Antibody Fv variants against Nostocaceae flagellin

The target was flagellin from Nostocaceae: MAEPTLAAVFGANATQDANTLTISKADLTGLTASANNTAESLLVAIILQAKLSLNATNFDSNIDQSIVVDTGYTSFITRGTDNTGYRTDQLTVSLSKVDTNSTINPDNY

The starting Fv, with VH and VL each numbered sequentially, was: VH: EVQLQQSGPELVKPGASVKISCKASGYTFTDYTMNWVKQSHGKNLEWIGLINPGNGGTRYNQKFKGKATLTVDKSSRTAYMELLSLTSEDSAVYYCARYPQYPNDEDVWGAGTTVTVSS VL: DIQMTQTTSSLSASLGDRVTISCRASQDIDKRLHWYQQKPDGTVNLLIFYSSDLQSGVPSRFSGSGSGTDYSLTISNLEQEDIATYFCQQNESIPLTFGGGTKLEIK

The predicted pose of the binder on its target:
């Protein structure tokens, strides 16, 4: 088994070099790409793209996968002075590593 | 331990109103919405609505607008539901519930309050 | 409003059996489908959320599956404590709606 690939996690045209990670917005399923996408819209698109490969089924069959992205419980709340109704969708990210360290360090995954 | 303690059974006449309570313990009351559910004939479950105790905001199932009014008292950690203009169709068991909102939350339901509307 | 249908209102089965309870939504709910257990004493517990995810503390003999409009709950190796009524619920949109319930009895 092998580390999940850039293409599997970030989309078919994802590349990197020593200084940059490049992700093609066109590869991010569900995103309408534009020069003016908000930062939050892009983060959601990246997480949803990663979720396609970093799932529990693949984790169970690949010891080299450290990350699982799952859907959590949806809730309904009110916010603001007008008590506007909101739907809160939850995504969870589980980070698994050999039990030798108590801190989250990106280099260990 | 998270608990929801509901008020006792109510026997009421048609046309009257009733207010039932749900007292929360074991968690920060204002961090979670409180939901209310009707169970008719020991089977049919219907979501009535929710209230955010932090700001008093509510969302209702349209079917229950004008029938149910949800309120809270933050100081006593108690949610209330008032049912108006009671008919035999309102005879049911009414639950309060704290649904999961954050990772690893448990769901918590009250034991139910039986409302019987008799002519 | 999204209607939830459980066509089987009651089931009778033996200890150790495997049963499947079905639930259908009137429109695609994208796996926002949950299974609740209501014991004879009225106690309600969440078993399964998001179609197939097991709630913490729930025995692994419970499992869920489905997508789109068609969902199911499977209980393997039935035990006496599984005597209950099982409800599906969608939380894709307000109002939250429940199926009519399936009462499980053990002979």
């Amino acid at each position: 088994m092998a580390e999940p690939t850039l293409a599997a996690v970030f989309g078919a045209n994802a590349t990197q070099d020593a200084n940059t990670l490049t992700i093609s917005k066109a590869d991010l399923t569900g995103l309408t790409a534009s020069a003016n996408n908000t930062a939050e819209s892009l983060l959601v698109a990246i997480i949803l793209q990663a979720k396609l490969s970093l799932n529990a089924t693949n984790f169970d069959s690949n010891i080299d996968q450290s990350i699982v992205v799952d859907t959590g419980y949806t809730s309904f709340i009110t916010r603001g002075t007008d008590n506007t109704g909101y739907r809160t969708d939850q995504l969870t990210v589980s980070l698994s590593k050999v039990d030798t360290n108590s801190t989250i360090n990106p280099d260990n995954y | 331990e998270v608990q929801l303690q509901q008020s006792g059974p109510e026997l009421v006449k048609p046309g009257a109103s009733v207010k039932i309570s749900c007292k929360a313990s074991g968690y920060t009351f204002t961090d979670y919405t409180m939901n209310w559910v009707k169970q008719s004939h020991g089977k049919n479950l219907e979501w009535i609505g929710l209230i955010n105790p932090g700001n008093g905001g509510t969302r209702y199932n349209q079917k229950f607008k004008g029938k149910a009014t949800l309120t809270v008292d933050k100081s006593s950690r108690t949610a209330y539901m008032e049912l108006l203009s009671l008919t035999s169709e309102d005879s049911a068991v009414y639950y309060c519930a704290r649904y999961p909102q954050y990772p690893n939350d448990e769901d918590v339901w009250g034991a139910g309050t039986t409302v019987t509307v008799s002519s | 409003d999204i209607q939830m249908t459980q066509t089987t209102s009651s089931l009778s089965a033996s200890l150790g059996d495997r049963v499947t309870i079905s639930c259908r939504a009137s429109q695609d709910i994208d796996k926002r489908l949950h299974w609740y257990q209501q014991k004879p004493d009225g106690t309600v517990n969440l078993l399964i959320f998001y179609s197939s995810d097991l709630q913490s503390g729930v025995p692994s003999r419970f499992s869920g599956s489905g997508s789109g409009t068609d969902y199911s709950l499977t209980i393997s190796n039935l035990e006496q404590e599984d005597i209950a009524t099982y409800f599906c619920q969608q939380n894709e949109s307000i109002p939250l709606t429940f199926g009519g319930g399936t009462k499980l009895e053990i002979k």

Every structure and binding effect described here was predicted by computer, not measured.

The VH Pro100Tyr/VL Tyr50Glu variant was predicted to bind less well than the parent sequence, meaning the best design so far. VH Pro100, in CDR-H3, had rested against target Tyr73, and VL Tyr50, in CDR-L2, against target Thr71. The variant could not be placed reliably on the target, so neither replacement could be singled out.

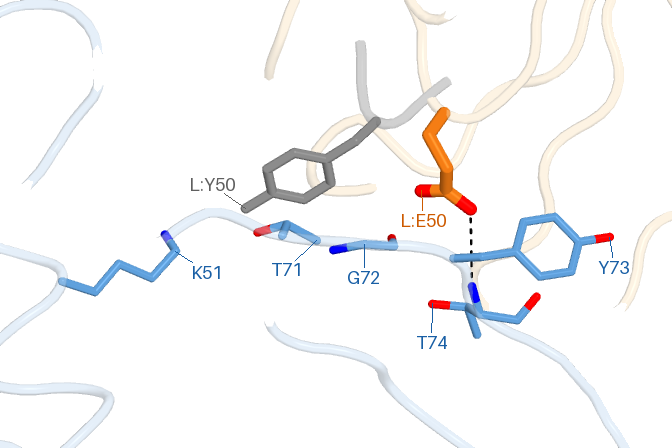
VL Tyr50Glu near target Thr71, Gly72 and Tyr73, with the old side chain gray, the new one orange and the target blue. In every panel, a dashed line is a polar contact in that particular model; the text follows the consensus of the predictions, so the two can differ.

Under VH Arg59Leu/Pro100Met, predicted affinity went down. VH Arg59, in CDR-H2, had lain against target Thr78 and Gly85 and hydrogen bonded to the backbone of target Tyr86. Leucine cannot make that bond, and methionine lacks proline's rigidity, but the complex was too uncertain to show which mattered.

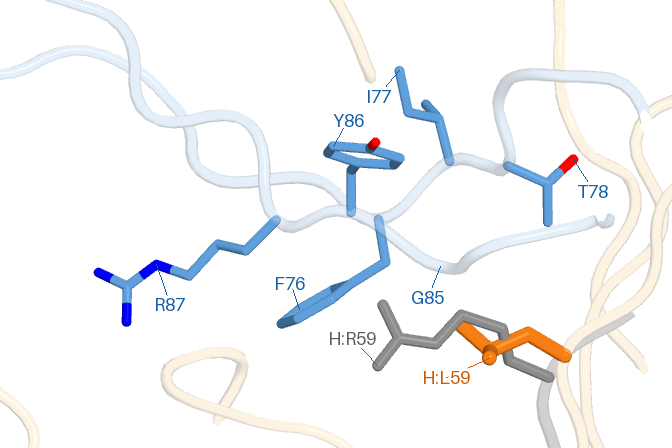
VH Arg59Leu near target Thr78, Gly85 and Tyr86.

For VH Pro103Gln, the computed outcome was a wash. This CDR-H3 position exchanged a contact with target Gln90 for one with target Thr92, while VL Leu46 lost touch with target Tyr73. I would not count either residue as decisive here, and the proline stayed.

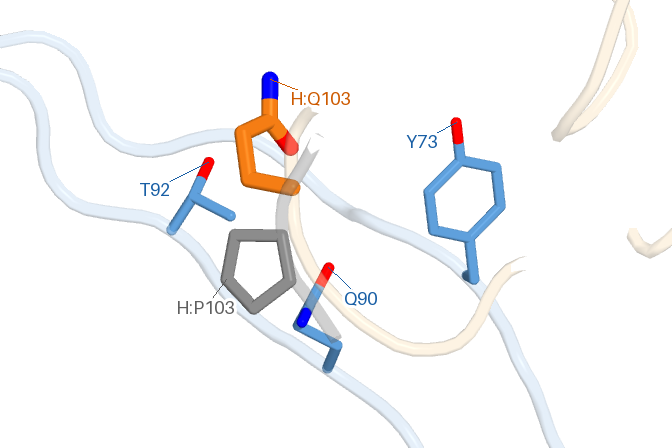
VH Pro103Gln near target Tyr73, Gln90 and Thr92.

The VH Gly57Glu variant was expected to associate less readily than the parent sequence. The CDR-H2 glycine had only grazed target Thr78 and Asn83. No dependable binding geometry emerged with glutamate, perhaps because the loop had little room for a side chain there.

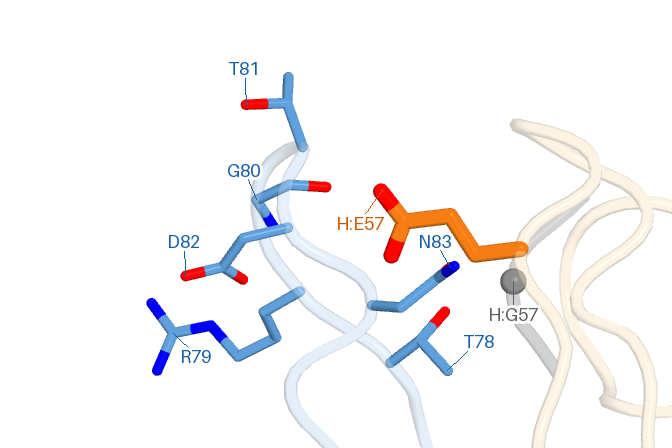
VH Gly57Glu near target Thr78, Asp82 and Asn83.

VL Asp53Lys came out as probably tighter in the prediction. The CDR-L2 aspartate had hardly reached target Thr71, whereas lysine lay against it and formed a salt bridge with target Asp70. A long, positive side chain presumably suited this acidic end of the target strand better than a short, negative one. This variant became the parent sequence.

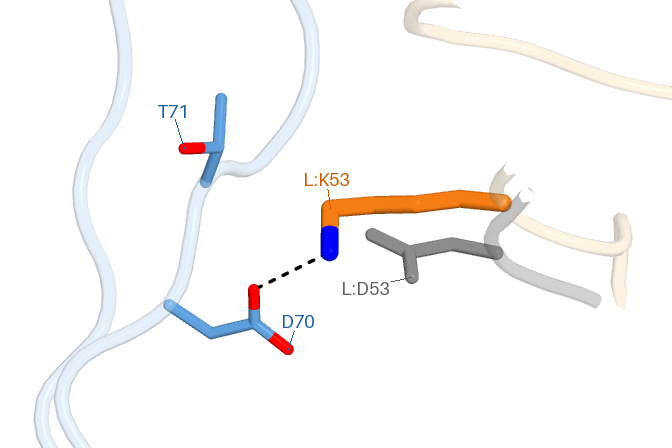
VL Asp53Lys near target Asp70 and Thr71.

According to the model, VH Gly57Val decreased binding. Valine made contacts with target Thr78 and Thr81, but nearby VH Asn55 traded its hydrogen bond to target Thr78 for one to the backbone of target Gly80. As with glutamate, adding a side chain seemed to disturb a loop that fitted better with glycine.

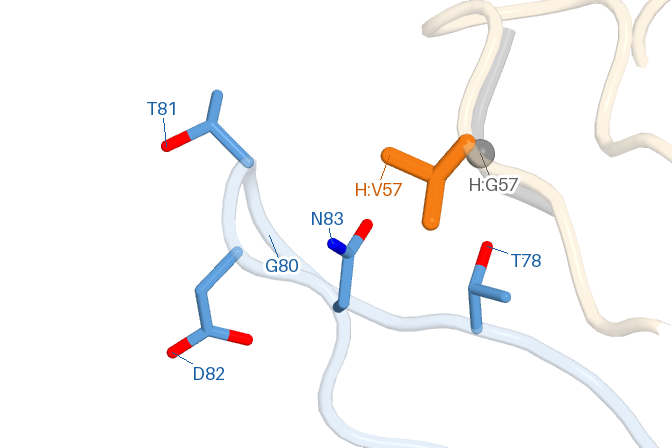
VH Gly57Val near target Thr78, Gly80 and Thr81.

Against the target, VL Arg32Lys/Phe49Leu performed far worse than the parent sequence in the computation. VL Arg32, in CDR-L1, had formed a salt bridge with target Asp89, and framework VL Phe49 had covered target Gly72 and Tyr73. Both replacements look conservative, yet they shortened one side chain and removed the other's flat ring, and no trustworthy complex resulted.

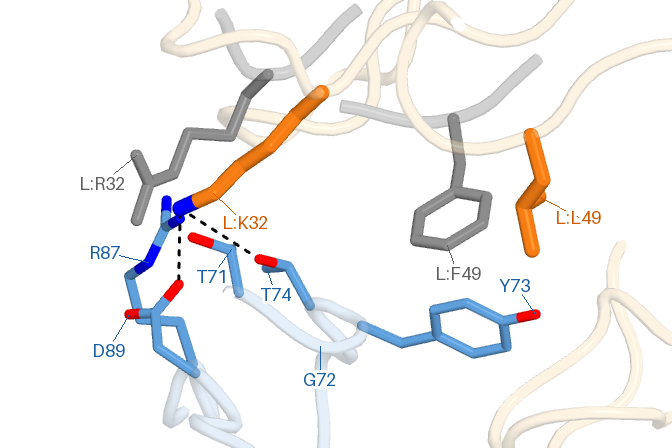
VL Arg32Lys/Phe49Leu near target Gly72, Tyr73, Arg87 and Asp89.

With VH Pro100Thr, modelled affinity fell. Threonine still touched target Tyr73, although VL Asn91 lost its packing against target Thr74. The contacts explain little, but proline may have helped by holding CDR-H3 in shape.

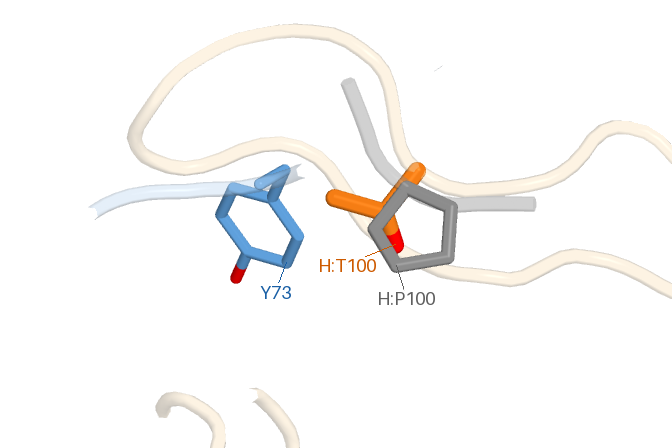
VH Pro100Thr beside target Tyr73.

The predicted result of VL Arg32Lys alone was a loss. Lysine missed the salt bridge to target Asp89 but remained near the positive target Arg87, apparently keeping the repulsion without the compensation. Hydrogen bonds from VH Gln101 to target Gln90 and from VL Gln55 to target Tyr73 also disappeared. The loss was smaller than with VL Phe49Leu included, suggesting that the leucine had added to it.

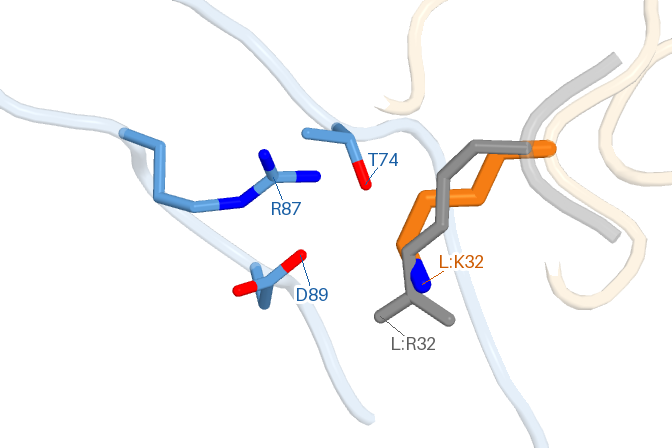
VL Arg32Lys near target Thr74, Arg87 and Asp89.

VH Thr33Gln/VL Lys53Asp was computed to associate far less readily than the parent sequence. It gave up the lysine that paired with target Asp70 and lengthened the CDR-H1 residue that had rested on target Ile77. The model could not settle on a complex. Undoing the earlier gain probably contributed, but the glutamine's share was unknown.

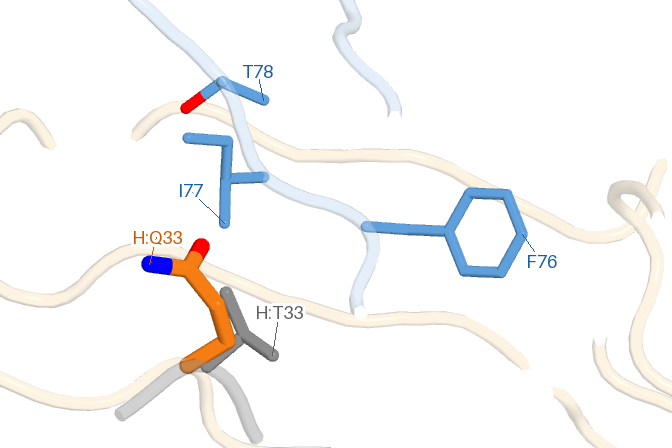
VH Thr33Gln near target Phe76, Ile77 and Thr78.

The prediction marked VH Gln101Tyr/VL Phe49Trp as a likely tighter binder. In CDR-H3, tyrosine kept the contact with target Ser75 and the backbone hydrogen bond to target Gln90, and now also leaned against Gln90. Tryptophan covered target Gly72 and Tyr73, as phenylalanine had. VL Arg32 gained a hydrogen bond to target Thr74, though VH Thr33 and Asn52 lost contacts around target Ile77 and Thr78. Broad rings plausibly suited the exposed strand surface, but neither was tested alone. Both were carried forward.

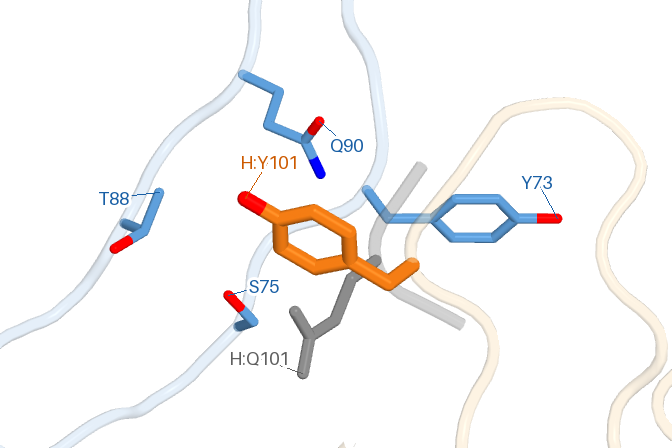
VH Gln101Tyr near target Ser75, Thr88 and Gln90.

In the model, VH Tyr101Trp/Tyr102Ile reduced binding. Tryptophan kept the backbone hydrogen bond and the contact with target Ser75, but its packing shifted from target Gln90 to Thr88. Position 102 only brushed target Tyr73, before and after. The larger ring may have fitted less well, or isoleucine may have altered the loop.

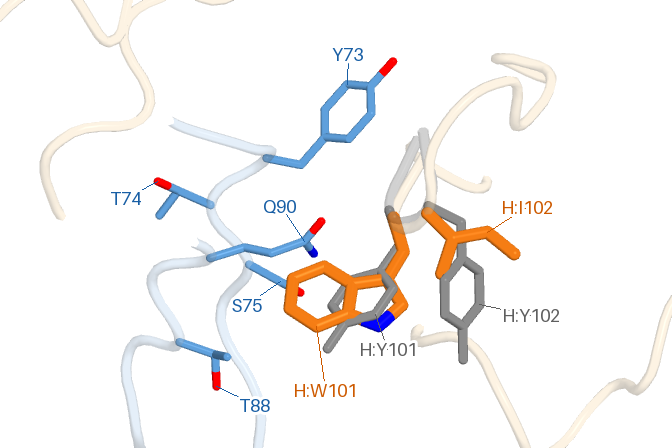
VH Tyr101Trp/Tyr102Ile near target Tyr73, Ser75, Thr88 and Gln90.

VH Asn52Asp/VL Ile94Val outperformed the parent sequence in predicted binding. In CDR-H2, aspartate hydrogen bonded to target Thr78, which asparagine had by then scarcely touched. VH Asn55 gained a bond to that threonine's backbone, and VH Thr33 returned to target Ile77. In CDR-L3, valine maintained the contact with target Phe76. A carboxylate is a good partner for a threonine hydroxyl, though the credit belonged to the pair, which entered the parent sequence.

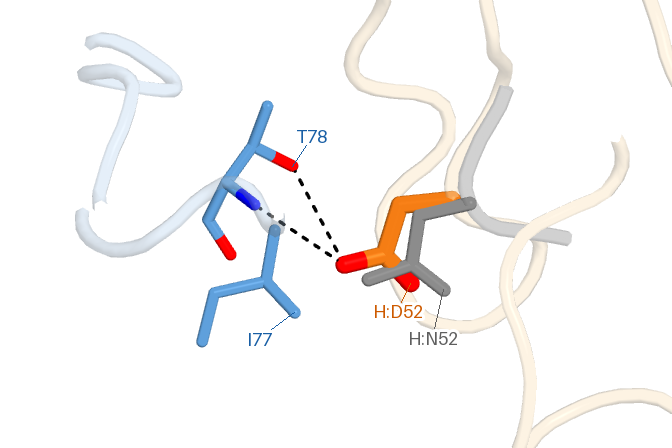
VH Asn52Asp near target Ile77 and Thr78.

Under VL Gln55Ile/Leu96Tyr, computed affinity dropped sharply. Isoleucine could not keep the CDR-L2 glutamine's hydrogen bond to target Tyr73. Tyrosine, in CDR-L3, still met target Phe76, but its bulk may have displaced the strand, since VH Thr33, VH Asp52 and VL Lys53 all lost contacts along it. Either replacement could have been responsible.

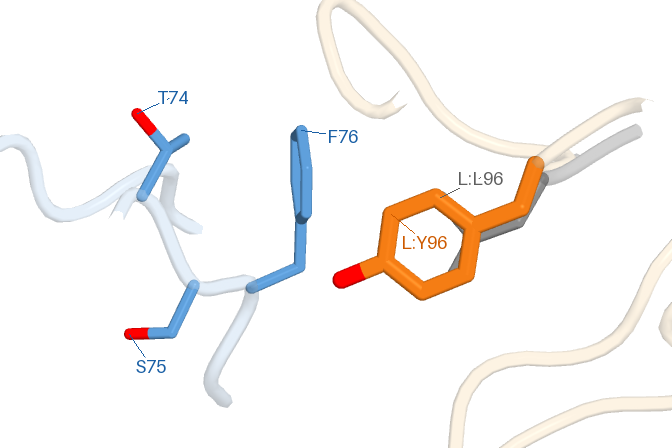
VL Leu96Tyr near target Thr74, Ser75 and Phe76.

For VL Arg32Leu, the modelled outcome was roughly a draw. Leucine sat against target Thr74, giving up the hydrogen bond to it, the salt bridge to target Asp89 and the contact with target Arg87. So the salt bridge was dispensable. Unlike lysine, leucine also removed the positive charge beside target Arg87, which may have balanced the losses. Arginine was retained.

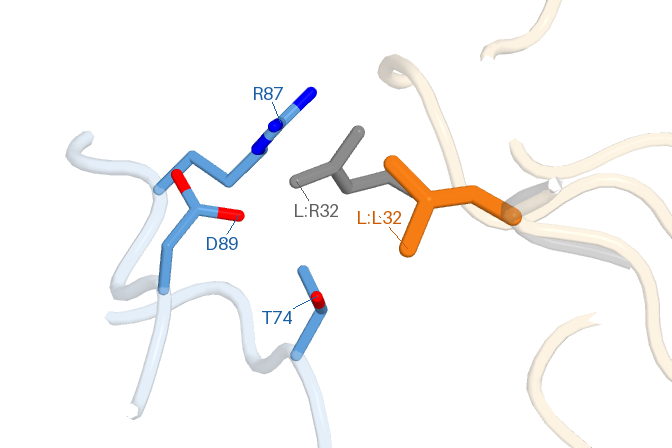
VL Arg32Leu near target Thr74, Arg87 and Asp89.

The VH Arg59His/VL Tyr50Phe variant was predicted to engage the target less readily. Histidine only skimmed target Gly85, losing arginine's contact with target Thr78 and its bond to the backbone of target Tyr86. Phenylalanine preserved the contact with target Thr71. That pointed toward histidine's shorter reach, without isolating it.

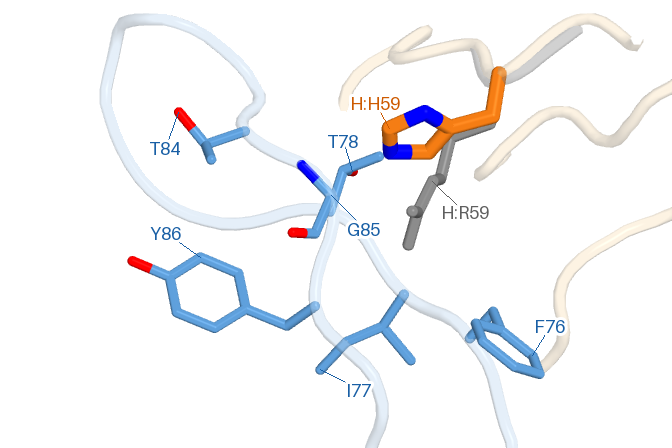
VH Arg59His near target Thr78, Gly85 and Tyr86.

VH Pro100Gly/Tyr101Lys was probably looser, by the computation. Glycine nearly lost touch with target Tyr73, while lysine gave up the contact with target Ser75 and the backbone bond to target Gln90. Contacts gained elsewhere, including VH Pro103 against target Tyr73, evidently did not make up for a presumably more flexible loop stripped of two rings.

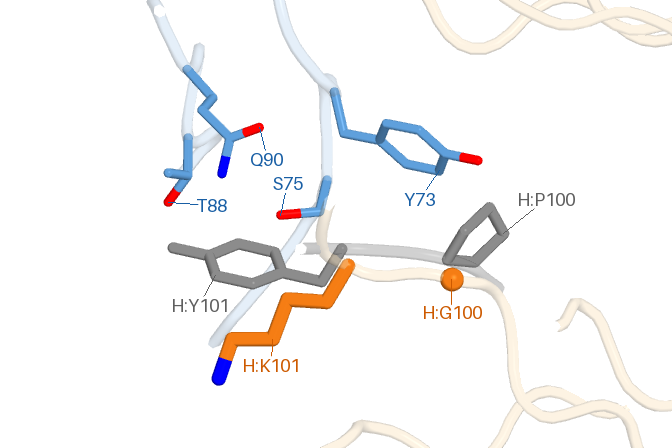
VH Pro100Gly/Tyr101Lys near target Tyr73, Ser75 and Gln90.

According to the model, VH Asp52Phe/Gly57Leu weakened binding. Phenylalanine found no stable contact, and although leucine reached target Thr78 and the VH Thr58 backbone bonded to it, the hydrogen bonds from positions 52 and 55 were gone. Greasy bulk seemed a poor substitute for that polar network, in line with the other replacements of VH Gly57.

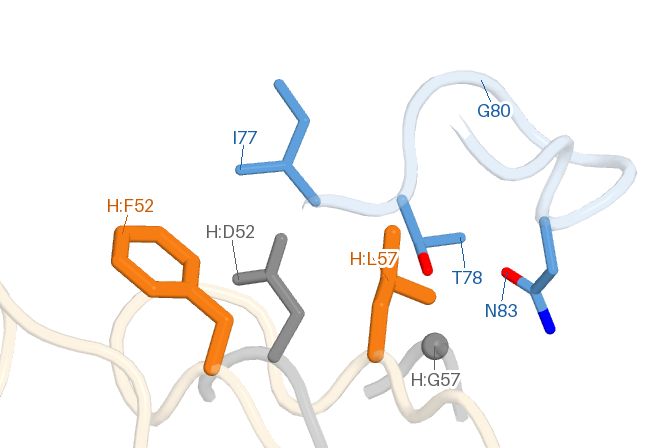
VH Asp52Phe/Gly57Leu near target Ile77, Thr78 and Asn83.

The best design carried VH Asn52Asp/Gln101Tyr and VL Phe49Trp/Asp53Lys/Ile94Val. It had a confidently modelled interface and was predicted to bind far better than the starting Fv.

Its sequence was: VH: EVQLQQSGPELVKPGASVKISCKASGYTFTDYTMNWVKQSHGKNLEWIGLIDPGNGGTRYNQKFKGKATLTVDKSSRTAYMELLSLTSEDSAVYYCARYPYYPNDEDVWGAGTTVTVSS VL: DIQMTQTTSSLSASLGDRVTISCRASQDIDKRLHWYQQKPDGTVNLLIWYSSKLQSGVPSRFSGSGSGTDYSLTISNLEQEDIATYFCQQNESVPLTFGGGTKLEIK

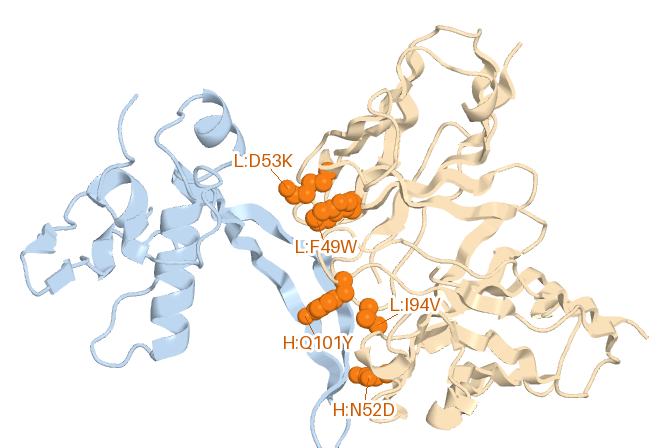
The whole final complex, with the target pale blue, the binder pale orange and side chains that differ from the start as orange spheres.

So what did this target want? The predictions favored a binder covering two strand segments, target Asp70 to Arg79 and Gly85 to Thr92. At one end, they favored a positive side chain at VL 53 facing target Asp70, with aromatic rings at VL 49 and 50 over target Thr71 to Tyr73. Target Tyr73 was also held by VH Pro100 and a hydrogen bond from VL Gln55, and target Phe76 by the modest aliphatic side chains of VH Leu50, VL Val94 and VL Leu96. Target Thr78 was best served by short polar partners, VH Asp52 and Asn55. Along the other segment, the favored design used the long VH Arg59 to reach the target Tyr86 backbone, VL Glu92 to pair with target Arg87, and VH Tyr101 to meet target Gln90.

The predictions tolerated glutamine at VH 103 and leucine at VL 32. They argued against giving VH Gly57 a side chain, replacing VH Pro100, or putting lysine at VL 32 or aspartate at VL 53. Less certainly, since these changes came in pairs, they also disfavored shortening VH Arg59, removing the ring at VL 49, and trading the hydrogen bonds to target Tyr73 and Thr78 for hydrophobic bulk.